Engineer: A histidine sits on a loop beside the strands that form this site. The target is single-stranded DNA-binding protein from Nitrospira: MTYAHVELVGRVATTPVCAAVGARRVTNLRVAIDRPIQATRPGHTPPLFLSVCIWDHALDHQLPSLTKGQTVKVTGRLDTRTSAHTGLTYTHVVTDHIELMPPEVHRRAA

The starting minibinder is: MKIKVPFTDGELYQDFYNYLAEVERDSLYDGGFDISQDENGYLVMSEKNFLHYLEFLELVERRKRQ

In silico complex, binder last:
Amino acid sequence: MTYAHVELVGRVATTPVCAAVGARRVTNLRVAIDRPIQATRPGHTPPLFLSVCIWDHALDHQLPSLTKGQTVKVTGRLDTRTSAHTGLTYTHVVTDHIELMPPEVHRRAA
Amino acid sequence: MKIKVPFTDGELYQDFYNYLAEVERDSLYDGGFDISQDENGYLVMSEKNFLHYLEFLELVERRKRQ
């Protein structure tokens, strides 16, 4: 058996959008993850951007609404999806668990 | 300027979202996405992202004609 498990901590880079797929709901967003700075190459160290989908079984209804700029921890699996609409294939993270990181983790106390 | 479009098909939106992620993959901007959803389910997006949306819809139509 082989598998690809992902654990990441990053910033929500897009406003999450929730939509119905059959009887289920899915929320899509991107997460920006800082990369190590490439030595001496200005403008060549953009964040790593990953597409993340969250099916409603992985989203706690009591979790505050996810918004752009928040830092999250995501665990799940890496998977690919081929669009029935376009035939294009992309890679994304299918979320098992997502949690908001407290603001103190990412900024100094006021 | 923000543009609103109706959107009720979650699978179609998921595919558009990932299409947009691929066309913006090499962007030096902060991910390039300015898409949200209002309380009525309408997608709200910038003019730039609307042009990408139109491109995406052309791909969808082309595939339907095959």

Analyst: That histidine is target H85, and the binder's two helices both reach it. Every structure and outcome here is computed, with nothing measured.

Engineer: What do Q14W and Y17W do in the first helix?

Analyst: The pair comes out ahead in the prediction and becomes the working design. Q14 only rested against target N28, whereas W14 hydrogen-bonds to it and covers V21, V26, C53, W55 and R81. W17 gives up the tyrosine's hydrogen bond to target T14, keeps L29 and R30, and adds N28 and S51. Broad rings probably suit this partly nonpolar strand surface, though neither mutation is tested alone.

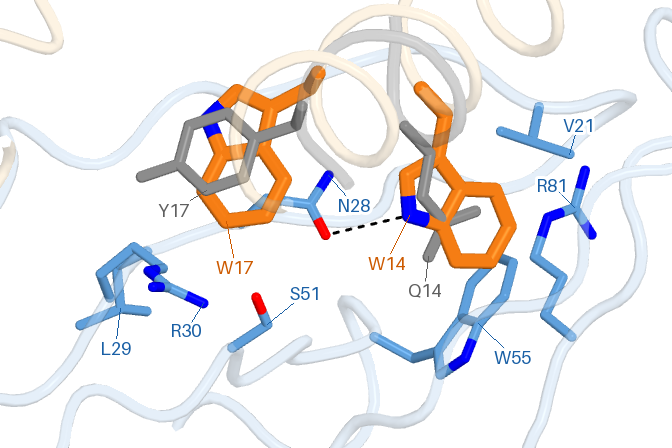
Q14W and Y17W near target V21, N28, R30 and W55, with old side chains gray, new ones orange and target residues blue. Throughout, dashed lines are the polar contacts of just the one model drawn; the discussion ignores those that don't recur across predictions.

Engineer: And L28Q in a loop, with F56M in the second helix?

Analyst: They are predicted to be harmless, and the working design stays. L28 lay against target R30 and F49, while glutamine only grazes F49. Methionine takes over phenylalanine's contact with target T86, suggesting that a ring is optional there.

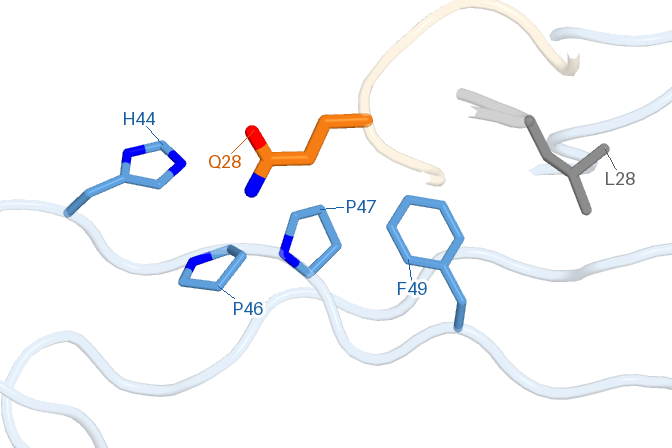
L28Q near target P47 and F49, with the old binder laid onto the new pose.

Engineer: What about I35V in the second strand?

Analyst: The prediction is about level, so isoleucine stays. It only brushed target V17, and the shorter valine makes no lasting contact, so there seems little to lose.

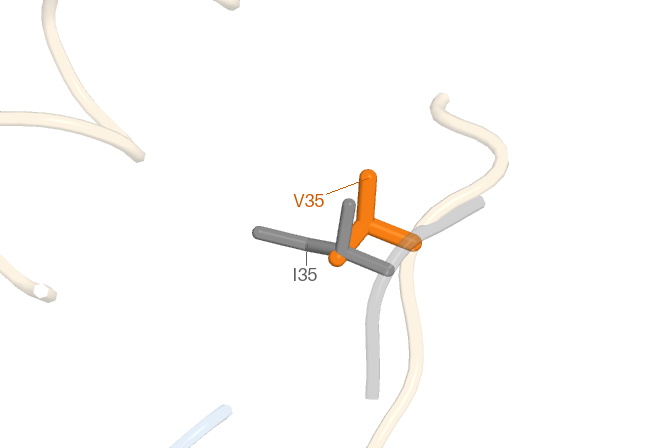
I35V, with no target residue close enough to be drawn.

Engineer: How about D9G and R25N in loops, plus E11K in the first helix?

Analyst: That variant is far less likely to bind, by the model, and is dropped. D9 and R25 had only glancing contacts, but E11 formed a salt bridge with target R81 and leaned on H85. Lysine could repel that arginine, but with no reliable pose the cause stays uncertain.

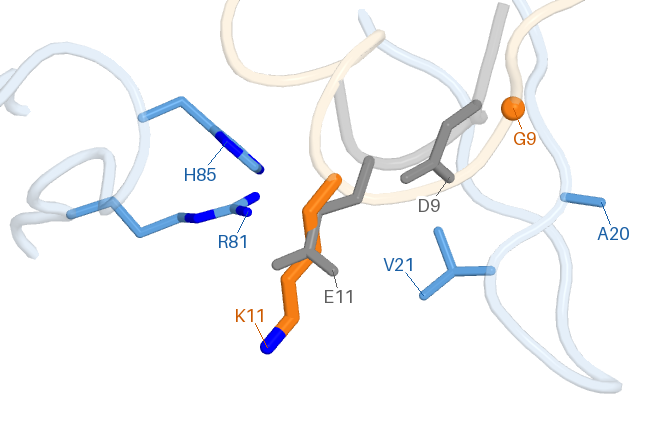
E11K and D9G near target V21, R81 and H85.

Engineer: Suppose the first helix takes E11G, L12Q and D15E?

Analyst: These fall far behind in the prediction and are discarded. L12 rested on target H85, E11 and D15 both paired with R81, and D15 hydrogen-bonded to S83 and H85. The variant cannot be placed confidently. Glycine may loosen the helix, and glutamate may be too long for aspartate's network.

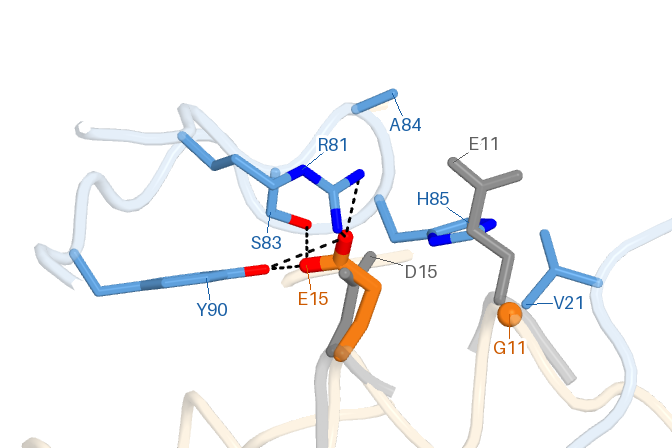
D15E and E11G near target R81, S83 and H85.

Engineer: What does R63H do in the second helix?

Analyst: The modelled interface improves, and H63 joins the working design. Arginine lay along target H85, T86 and G87. Histidine keeps the first two and hydrogen-bonds to the backbone of A84. The starting arginine also made that bond, so the compact ring may simply hold it more readily.

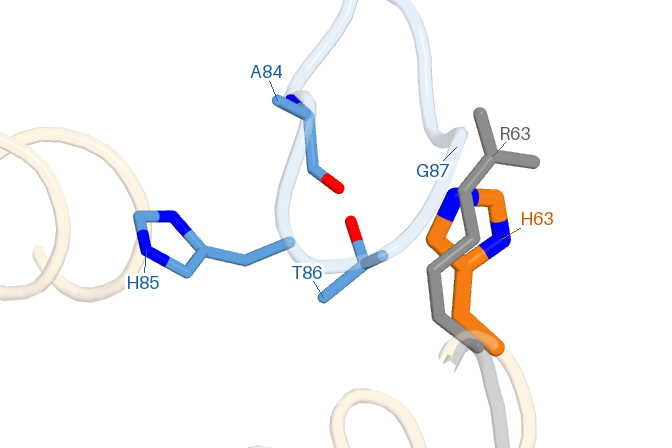
R63H beside target A84, H85, T86 and G87.

Engineer: And E11R with L12P?

Analyst: They are predicted to be very harmful and are not kept. E11 touched target V21 and paired with R81, while L12 met H85. No convincing pose remains. Arginine brings like charges together and proline disrupts helices, so either could be responsible.

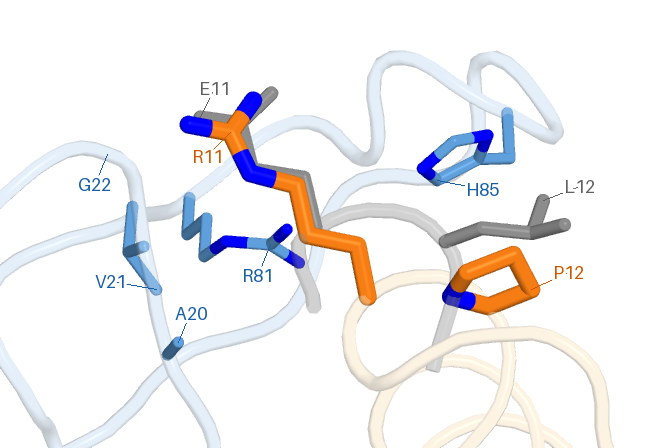
E11R and L12P near target V21, R81 and H85.

Engineer: What happens with E11K alone?

Analyst: It comes out behind in the prediction, so glutamate stays. The salt bridge to target R81 disappears, and lysine merely skims V21, R81 and their neighbors. Positive charge seems unwelcome here, though the setback is smaller than in the combination with D9G and R25N.

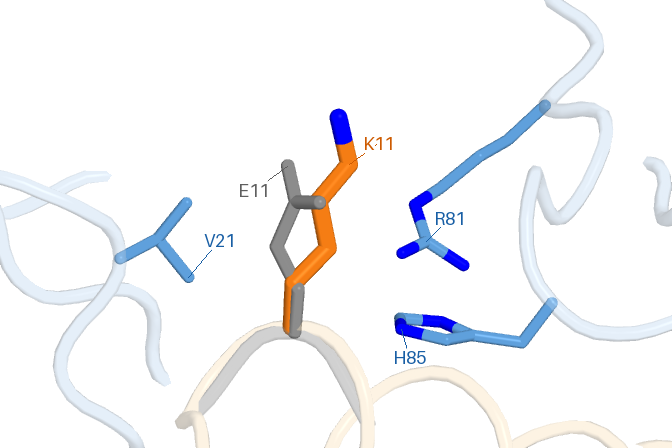
E11K near target V21, R81 and H85.

Engineer: How does L59I fare in the second helix?

Analyst: The model sees no real change, and leucine stays. Both side chains rest on target T86, as seems reasonable for nonpolar residues of equal size.

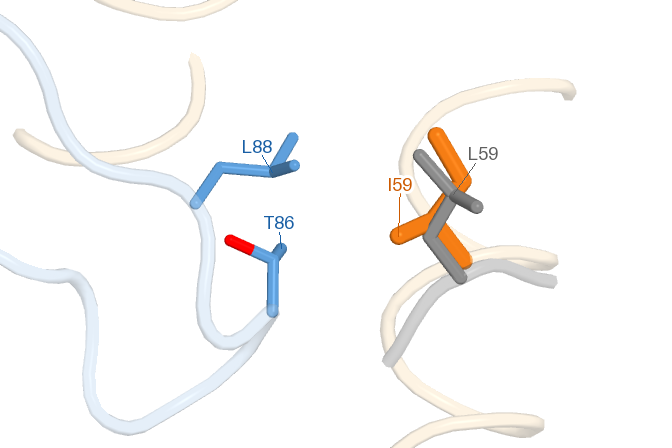
L59I near target T86 and L88.

Engineer: What about F7H, in the loop before the first helix?

Analyst: It is predicted to be helpful and enters the working design. Neither residue holds a stable contact with the target. Elsewhere, binder Q37 gains target C18, while binder Y13 and L59 lose V17 and T86. These shifts do not clearly explain the gain.

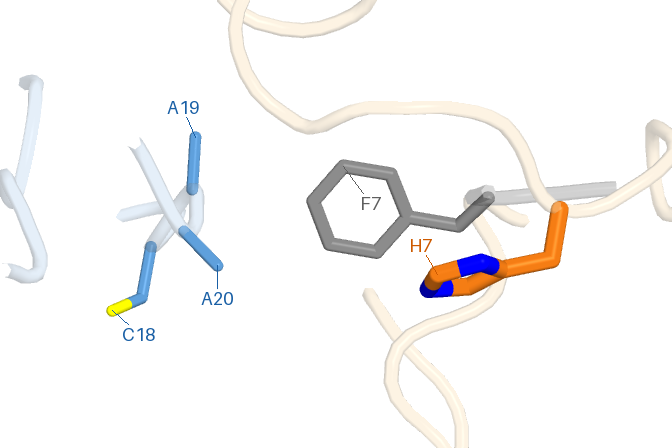
F7H near target C18, A19 and A20.

Engineer: And E11S?

Analyst: Serine is predicted to be harmless, but is not adopted. In this working design, E11 rests on target V21 without a steady salt bridge, and serine barely reaches V21. The acid therefore looks dispensable, and lysine's problem may have been its added charge or length.

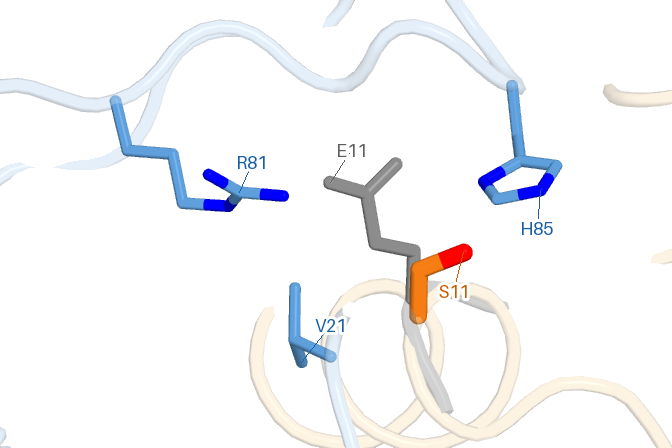
E11S near target V21, R81 and H85.

Engineer: What comes of E11D and N18D in the first helix, with G31P in a loop?

Analyst: The modelled interface deteriorates sharply, and the working design stands. D11 loses target V21. Yet D18 keeps asparagine's contact with target Y90, adds salt bridges to R30 and R81, and hydrogen-bonds to S51, while P31 gains F49. Those gains leave the result unexplained. Partly burying a charge may be costly, or proline may strain the loop.

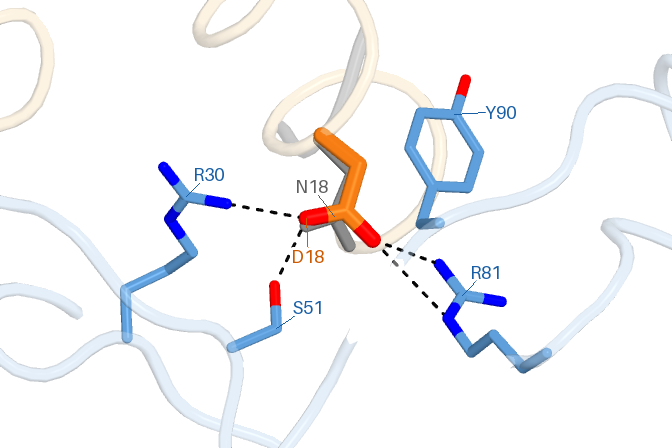
N18D among target R30, S51, R81 and Y90, with the old binder laid onto the new pose.

Engineer: Consider A21P in the first helix, with Q37R and L43N in the strands.

Analyst: This set lands far behind in the prediction and is set aside. A21 touched target R30, Q37 lay on V17 and C18 with a hydrogen bond to the C18 backbone, and L43 grazed V17. No replacement keeps a steady contact. The pose shifts, pulling binder W14 off target V21, V26 and N28. A kinked helix or a lost strand anchor could each contribute.

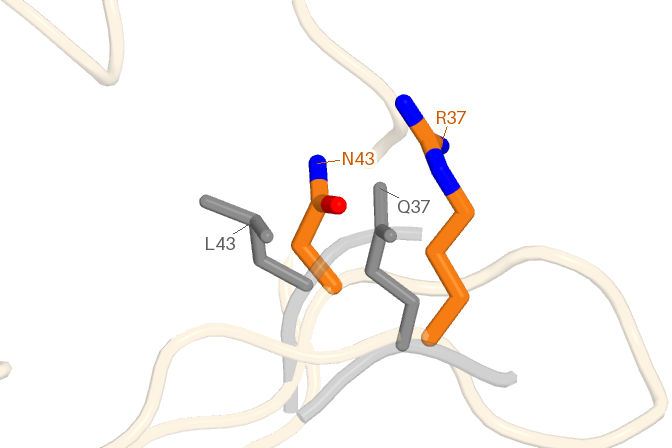
Q37R and L43N, with the old binder laid onto the new pose and no target residue close enough to be drawn.

Engineer: What about Y13Q in the first helix, D30E in a loop, and L59I?

Analyst: Together they make the binder more likely to bind, by the model, and all three are carried forward. Q13, like tyrosine, only brushes target A19, and neither acid at binder position 30 holds a contact. I59 settles onto target T86, which leucine was only grazing. That may help, but L59I alone was neutral earlier, so the credit stays shared.

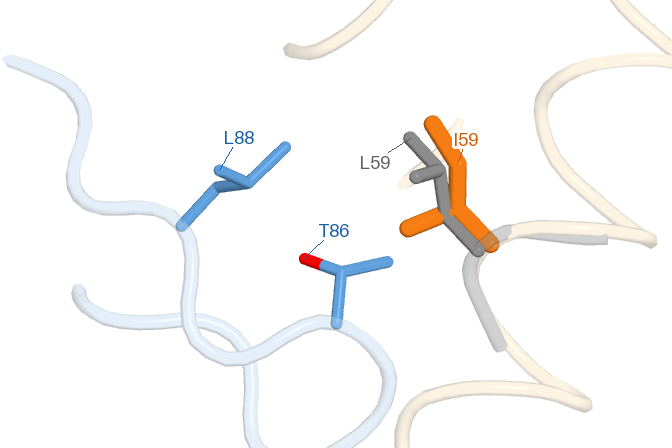
L59I beside target T86 and L88.

Engineer: And L12E, Q13E and H63S?

Analyst: They are predicted to be strongly harmful and are left out. L12 and H63 both pressed on target H85, and H63 hydrogen-bonded to the backbone of A84 and T86, while Q13 contributed little. The variant has no dependable pose, plausibly because it disturbs both contacts with H85 at once.

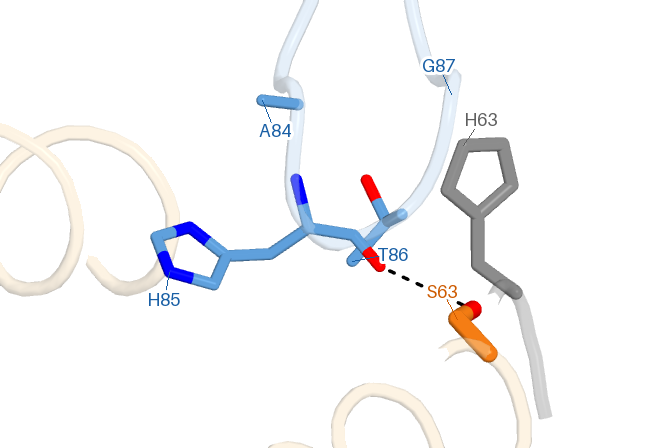
H63S beside target A84, H85 and T86.

Engineer: How do L43R and F56H turn out?

Analyst: The modelled interface deteriorates badly, and neither is kept. L43 grazed target V17 and F56 rested on T86, but the variant finds no trustworthy pose. Polar replacements may unsettle the binder's own core, though their effects cannot be separated.

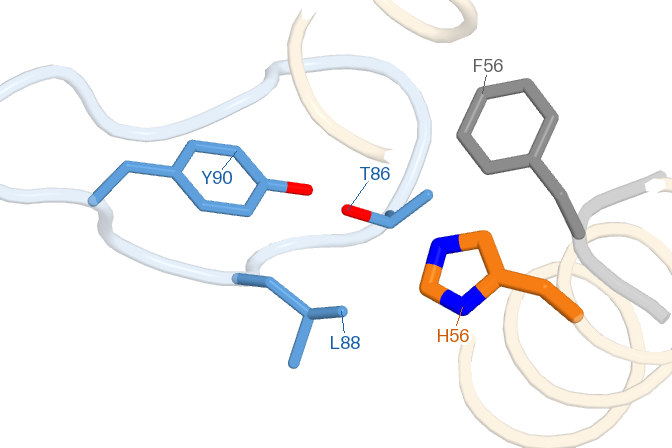
F56H near target T86, L88 and Y90, with the variant laid onto the earlier design's pose.

Engineer: Which design is best overall?

Analyst: The one from round fourteen, carrying F7H, Y13Q, Q14W, Y17W, D30E, L59I and R63H. It comes out far ahead of the start in the prediction, with a confidently modelled interface: MKIKVPHTDGELQWDFWNYLAEVERDSLYEGGFDISQDENGYLVMSEKNFLHYLEFLEIVERHKRQ

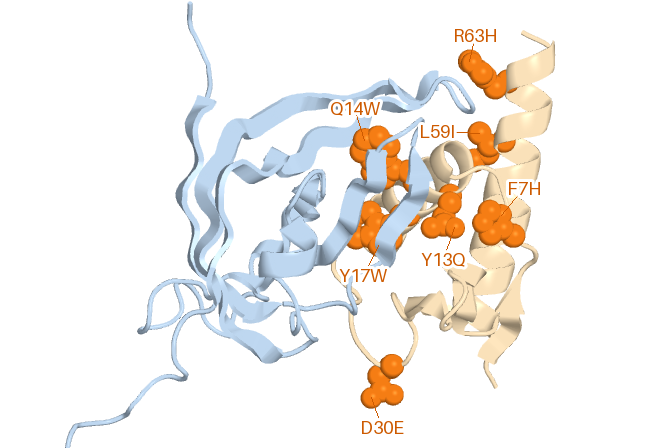
The final complex, with the target pale blue, the binder pale orange and side chains that differ from the start as orange spheres.

Engineer: So what does this target want from a binder?

Analyst: The predictions favor large aromatics at binder positions 14 and 17, spread over the target strands around V21, N28 and R30. They favor histidine at 63 against the target's H85 loop, and the best design surrounds that loop with nonpolar side chains at 12, 56, 59 and 60. It also retains D15 for target R81, S83 and H85, and Q37 for the C18 backbone. Binder position 11 accepts glutamate or serine, but positive charge is disfavored. On the weaker evidence of combined mutations, avoid prolines in the first helix, polar replacements at 12 and 43, and counting on extra salt bridges to improve a design.